Nanobody design against a Chloroflexota endonuclease domain

The target is an endonuclease domain-containing protein from Chloroflexota, possibly just one domain of it.

Target sequence: MGDKPNTHTDPVIYDDIKQLARHMRRNPTPAEDLIWQRIRKKQVHGFRFRRQHAIERFIVDFYCFEARLVLEIDGGIHNEPGHAANDEERQRYLESLGLHVLRFTNAQVMHKTDAVVHVIGEWLTKYGASIASQPGRK

Starting nanobody, numbered sequentially along the chain: QVQLVETGGGLVQPGGSLKLSCAASGSNLDFIQQGWYRQAPGKQRELVATMYFNGVTVSEDSVKGRFTISRDNAKNTVYLQMNSLKPEDTAVYYCNARQKGASSSNYWGQGTQVTVSS

A model of the two together, with the target as the first chain:
Amino acid sequence: MGDKPNTHTDPVIYDDIKQLARHMRRNPTPAEDLIWQRIRKKQVHGFRFRRQHAIERFIVDFYCFEARLVLEIDGGIHNEPGHAANDEERQRYLESLGLHVLRFTNAQVMHKTDAVVHVIGEWLTKYGASIASQPGRK
Amino acid sequence: QVQLVETGGGLVQPGGSLKLSCAASGSNLDFIQQGWYRQAPGKQRELVATMYFNGVTVSEDSVKGRFTISRDNAKNTVYLQMNSLKPEDTAVYYCNARQKGASSSNYWGQGTQVTVSS
Repeated sequence: MGDKPNTHTDPVIYDDIKQLARHMRRNPTPAEDLIWQRIRKKQVHGFRFRRQHAIERFIVDFYCFEARLVLEIDGGIHNEPGHAANDEERQRYLESLGLHVLRFTNAQVMHKTDAVVHVIGEWLTKYGASIASQPGRK
Repeated sequence: QVQLVETGGGLVQPGGSLKLSCAASGSNLDFIQQGWYRQAPGKQRELVATMYFNGVTVSEDSVKGRFTISRDNAKNTVYLQMNSLKPEDTAVYYCNARQKGASSSNYWGQGTQVTVSS
């Protein structure tokens, strides 16, 4: 369970985004692949993630619908405050949909993979079950 | 609305130590992650250390365990303890905080200058 309906996205834009998302899933970065291998198949507390998932006009790196959790891997050069202005607009939009976003840098994923996976697991343990059981989920 | 204010910067000799503070004020000070960044003249801003909502911390390889991020929740303050400072650590240091929840925002302080020179 996890596919969102295409209710608020222009059909033409959504088709282009789905094609781009499919391409990205076939061509993961090393950091994306490292995280995917650790979270796929519900192996983190039974929560299902999808990778390169389209939400409206954006593609998110990883998404767990049940926990309303998005995981984002920043490309390293996105550490600048002013440079990230479009990222902040994107972030605010995703969060206005009721999504929570955890961000990791490429370097953190590549060099501190266990710590990153631990942070994800702790989120799901502390908040994920409560979010998944909320009435609007059914 | 959140405001972040960094303090504790200054001039220090190589090998010295400084402790930076980032005091948060405003509403909804429940952060999903907080971090310290630095920017040297003519260079891009780089991440130095991160603290997540569960207390897990990650310091970046460029500071190789010389810098430690910590937090005092009672004071809504995040710290960066900087030891064994080198001239290469000279930069403006910024703190960053991202709120939990659906209406979260990404906030930055104005920065504090750290200068390491003999």

The site centres on the target's H100–T105 strand and neighbouring helices. L102, F104, V119 and W123 offer hydrophobic surface, while the strand backbone offers hydrogen bonds. All structures and changes in binding here are computed predictions, unconfirmed by experiment. Substitutions are always in the binder, and each round is compared with the parent sequence, the best design so far.

Round 1. I32W/R98E changes a CDR1 isoleucine resting on target L102 and W123, and a CDR3 arginine that hydrogen-bonds to target Q91 and the V101 backbone. The variant is far less likely to bind, by the model, and has no dependable placement. Crowding by tryptophan or the charge reversal could be responsible.

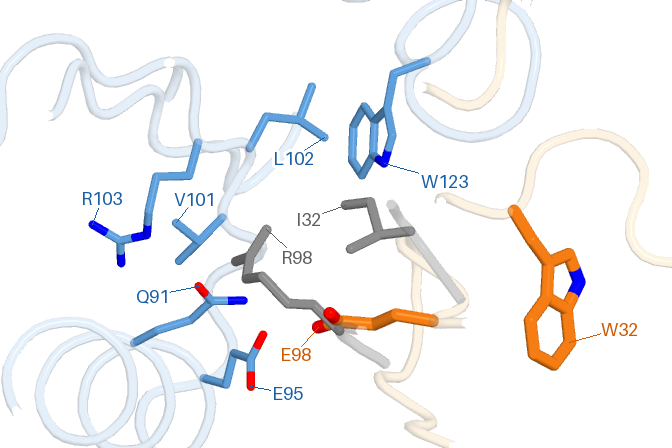
I32W/R98E near target Q91, V101, L102, R103 and W123, with old side chains gray, new ones orange and target residues blue. In every panel, a dashed line is a polar contact in that particular model; the text follows the consensus of the predictions, so the two can differ.

Round 2. Q33Y/G101E replaces a glutamine hydrogen-bonded to the target's R103 backbone and a glycine grazing target E95, L99 and H100. The modelled interaction gets much weaker, with no settled binding geometry. Tyrosine may not reproduce the backbone bond, and glutamate may be repelled by E95.

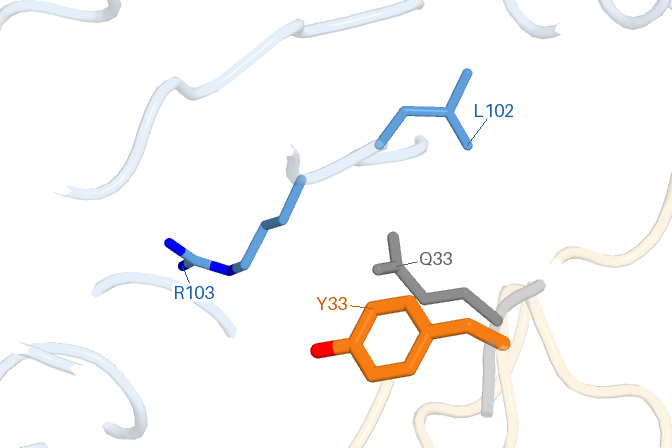
Q33Y, overlaid on the parent's pose, beside target L102 and R103.

Round 3. Y52F removes the hydroxyl from a CDR2 ring that lies against target F104 and V119 and hydrogen-bonds to Q108 and the R103 backbone. The modelled interaction gets stronger, and Y52F is carried forward. Both hydrogen bonds go, but the ring keeps its packing. This hydrophobic spot probably does not repay the cost of burying a hydroxyl.

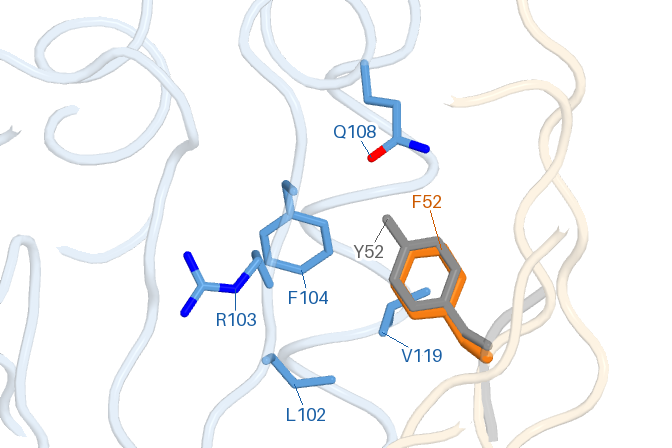
Y52F among target L102, R103, F104, Q108 and V119.

Round 4. R98T shortens the arginine that bonds to the target's V101 backbone and sits near the like-charged R103. By the model, binding becomes far less likely. Threonine only brushes V101, and binder K100 loses its hydrogen bond to target Y127. The branched side chain may unsettle CDR3 more widely.

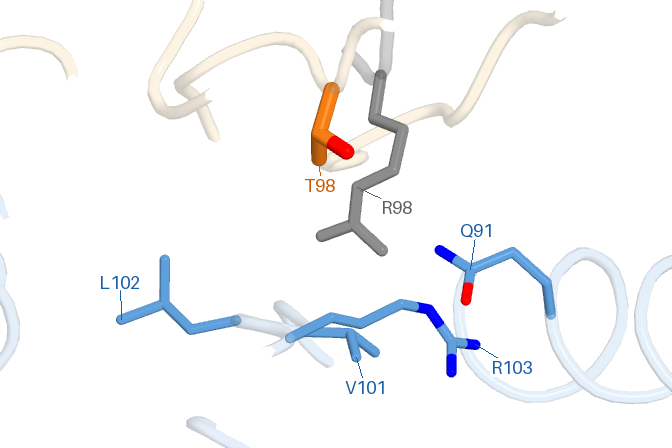
R98T near target Q91, V101, L102 and R103.

Round 5. A102R/S104R alters an alanine skimming target E95 and G98 and a serine lying against E95. The modelled interaction weakens. Binder R102 now meets target G98, and binder R104 forms a salt bridge with target E88. These gains do not explain the decline, though two long side chains may be costly to accommodate.

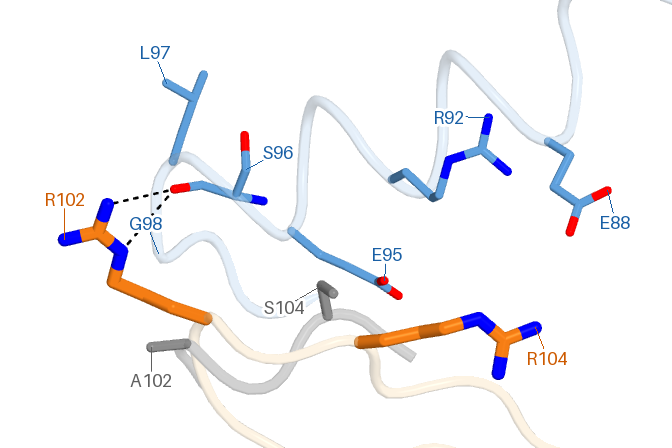
A102R/S104R beside target E88, R92, E95 and G98.

Round 6. N54K/A102N exchanges a CDR2 asparagine resting on target E122 and the same lightly engaged alanine. The model makes this variant much less likely to bind and cannot place it reliably. Lysine beside glutamate looks complementary, but no pairing can be established, and either substitution could be responsible.

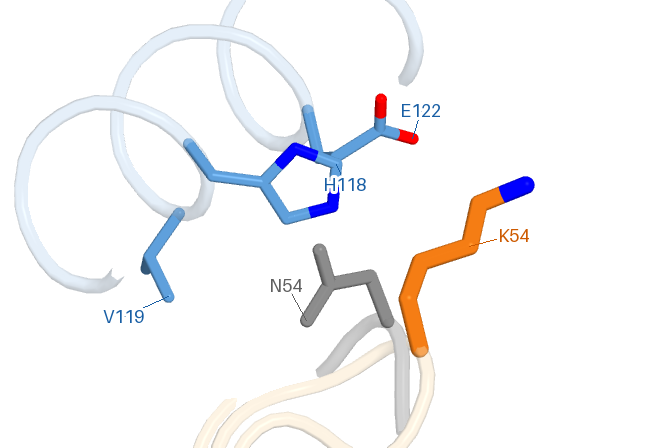
N54K near target H118, V119 and E122.

Round 7. S59A/G101S changes a serine at the margin of target K112 and the glycine, whose backbone bonds to target H100 in this parent. The modelled interaction gets weaker. Binder A59 and S101 make only glancing contacts, while binder K100 takes over the H100 bond and leaves target W123. That lost packing may contribute.

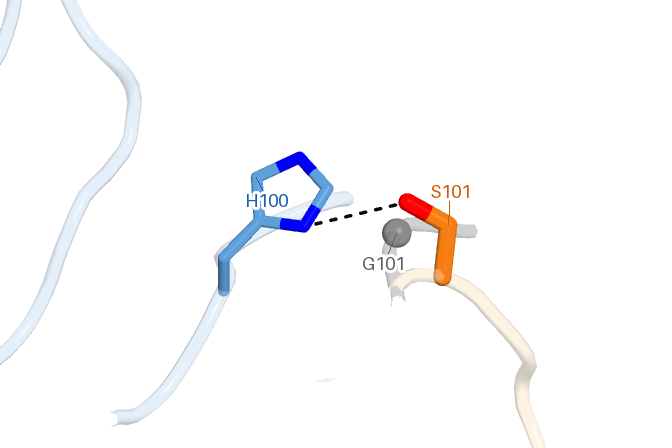
G101S beside target H100.

Round 8. K100L replaces a CDR3 lysine that lies across target W123 and Y127 and hydrogen-bonds to Y127. Binding is far less likely, by the model, and no trustworthy complex emerges. Lysine probably suits this aromatic edge because it combines a long hydrocarbon stem with a polar tip, which leucine lacks.

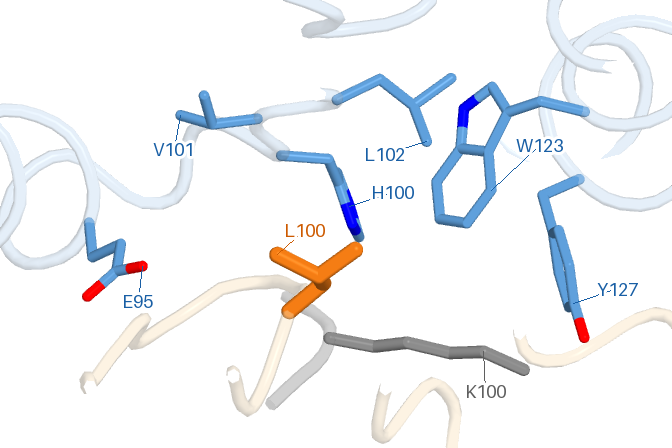
K100L, overlaid on the parent's pose, near target H100, L102, W123 and Y127.

Round 9. S105A trims a CDR3 serine that scarcely reaches target E95. The modelled interaction is essentially unchanged, and the parent stays. Alanine just brushes target Q91, so the hydroxyl appears dispensable.

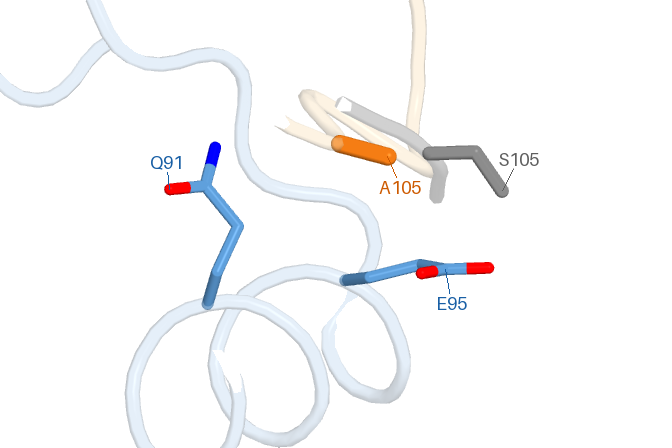
S105A near target Q91 and E95.

Round 10. V58L/G101A enlarges a CDR2 valine resting on target Q108 and the glycine bonded to target H100. The variant is more likely to bind, by the model, and both substitutions are kept. Leucine reaches K112 as well as Q108, and binder F53 gains contact with target V119. Alanine only grazes H100, whose bond passes to binder K100. Fuller hydrophobic packing is a plausible cause, but neither substitution is isolated.

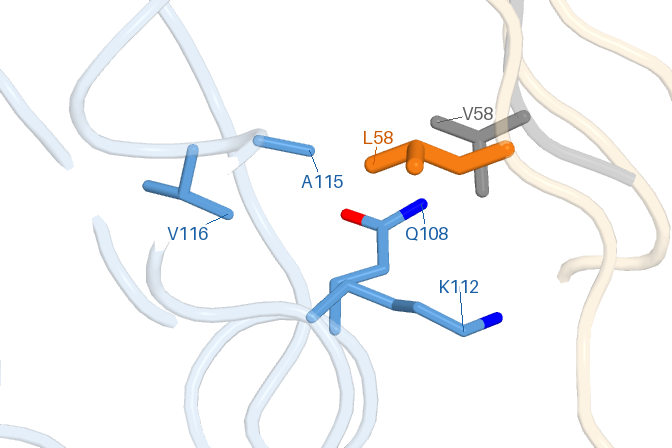
V58L among target Q108, K112, A115 and V116.

Round 11. I32L/S104A changes the isoleucine on target L102 and W123 and a serine now hydrogen-bonded to the target's V101 backbone. The modelled interaction gets much weaker. Leucine keeps both contacts and adds V101, but alanine loses the bond, and binder K100 lets go of target H100 and W123. CDR3 probably loosens, through either substitution.

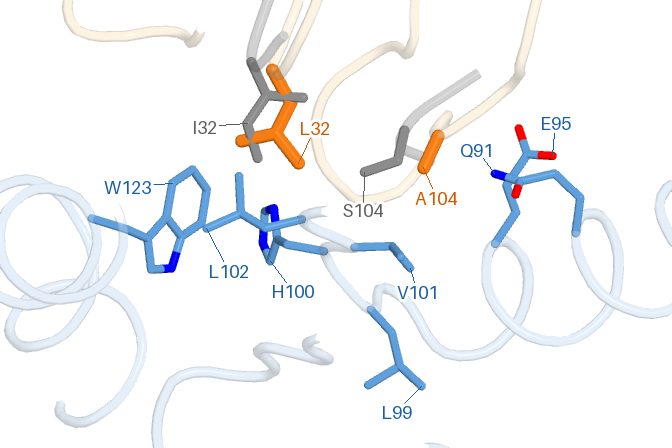
I32L/S104A near target H100, V101, L102 and W123.

Round 12. L58Y/A102T replaces the leucine on target Q108 and K112 and the alanine, now settled against target G98. By the model, the variant is far less likely to bind. Tyrosine keeps the packing and bonds to the Q108 backbone, but threonine makes only faint contacts. Binder F53 leaves target V119, and binder E60 loses its bond to Q108. Extra bulk at either position may shift the fit.

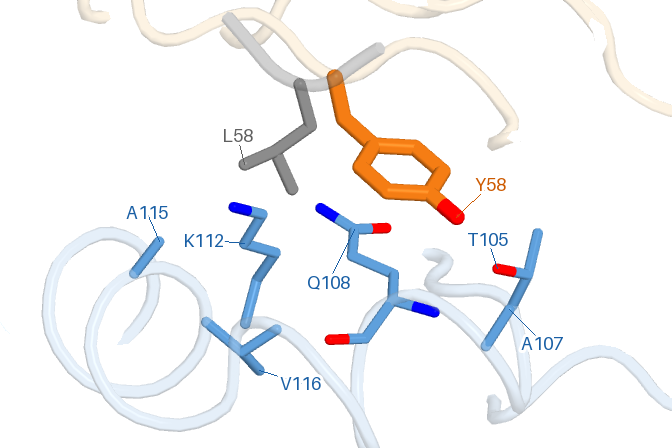
L58Y among target T105, A107, Q108, K112, A115 and V116.

Round 13. R98S/S105T alters the arginine, here lying against target V101 and R103, and the serine near target E95. The modelled interaction holds about level, so the parent remains. Binder S98 has no lasting contact, and binder T105 only skims E95. Arginine is thus not essential in this background, which suggests that round 4 reflects threonine's shape or that earlier parent.

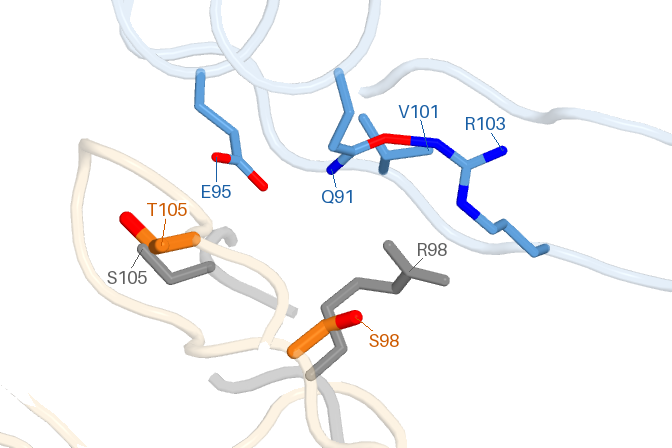
R98S/S105T near target Q91, E95, V101 and R103.

Round 14. S103N lengthens a CDR3 serine in light contact with target E95 and L99. The variant is about as likely to bind, by the model, and is not kept. Asparagine settles against E95, but a contact with this polar side chain apparently adds little.

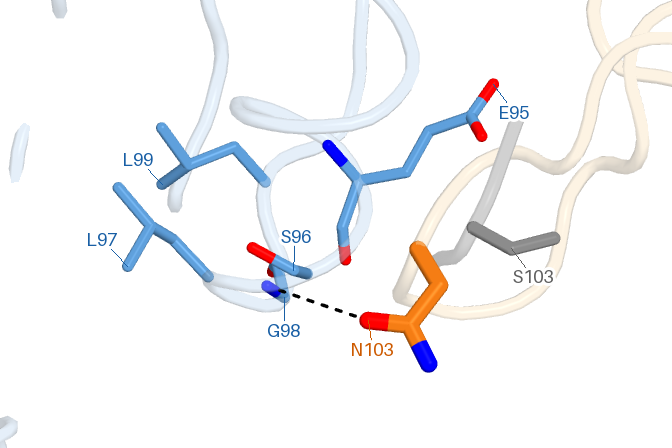
S103N beside target E95, S96, G98 and L99.

Round 15. Q33P/L58S replaces the glutamine bonded to the target's R103 backbone and the leucine on Q108 and K112. The modelled interaction weakens sharply, leaving the complex poorly defined. Proline cannot donate a hydrogen bond and serine offers little hydrophobic surface, so both are plausible causes.

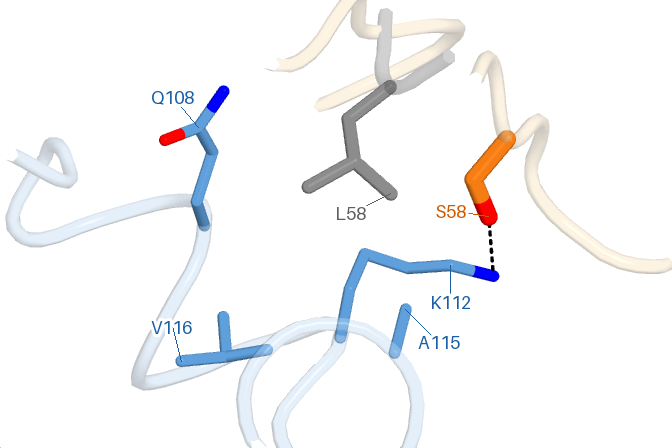
L58S near target Q108, K112, A115 and V116.

Round 16. N106D puts a charge on a CDR3 asparagine that hardly contacts target Q91. The modelled interaction stays much the same, as does the parent. Aspartate forms a salt bridge with target R103, perhaps gaining no more than it costs to displace water.

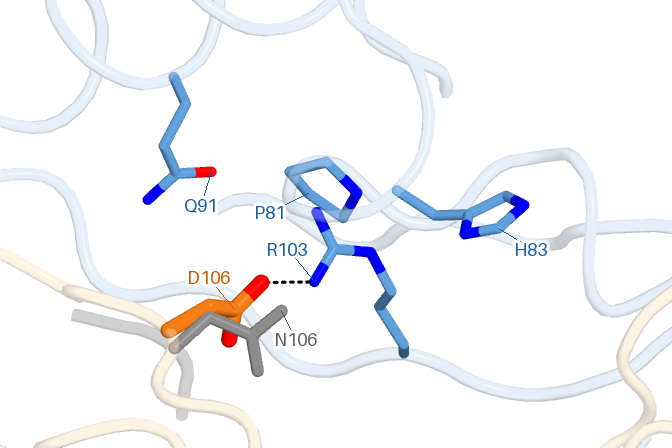
N106D near target P81, H83, Q91 and R103.

Round 17. S103G/S105A shrinks two serines, the first skimming target E95 and L99 and the second E95. The modelled interaction gets stronger, and both are carried forward. The glycine backbone bonds to target Q91 and the L99 backbone, binder S104 gains packing on target H100 and V101, and alanine stays peripheral. Since S105A alone was neutral in an earlier parent, glycine probably drives the gain by letting the loop sit closer.

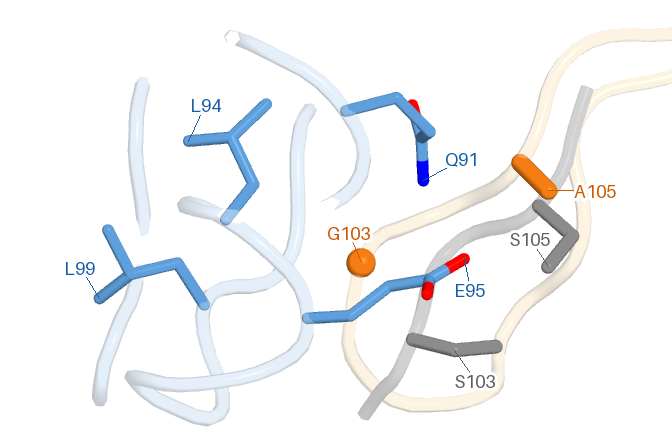
S103G/S105A beside target Q91, L94, E95 and L99.

The best design carries Y52F/V58L/G101A/S103G/S105A. By the model, it is far more likely to bind than the starting nanobody, and its interface is predicted with confidence.

Final sequence: QVQLVETGGGLVQPGGSLKLSCAASGSNLDFIQQGWYRQAPGKQRELVATMFFNGVTLSEDSVKGRFTISRDNAKNTVYLQMNSLKPEDTAVYYCNARQKAAGSANYWGQGTQVTVSS

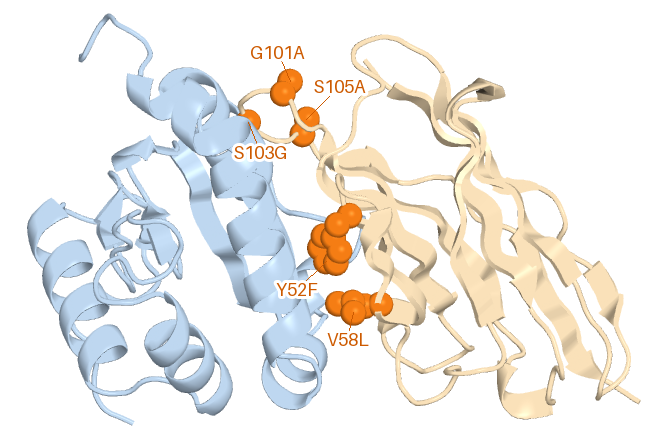
The final complex, with the target pale blue, the binder pale orange and side chains that differ from the start as orange spheres.

The predictions favor a hydrophobic centre. Binder I32, F52, F53 and V56 cover target L102, F104, V119 and W123, with phenylalanine preferred to tyrosine at 52. A medium aliphatic side chain at binder position 58 suits target Q108 and K112, and lysine at 100 suits target W123 and Y127.

They also favor hydrogen bonds along the target's strand and the loop before it, from binder Q33 to R103, the K100 backbone to H100, S104 to V101 and the G103 backbone to L99. Small residues at binder positions 101–105 appear to help this close approach.

Avoid K100L and R98T, each strongly unfavorable alone in the model. Treat substitutions at 32 and 33, and larger residues at 102, with caution, although these were tried only in pairs. Neither added salt bridge came with a predicted gain, so shape and backbone pairing look more promising here than extra charge.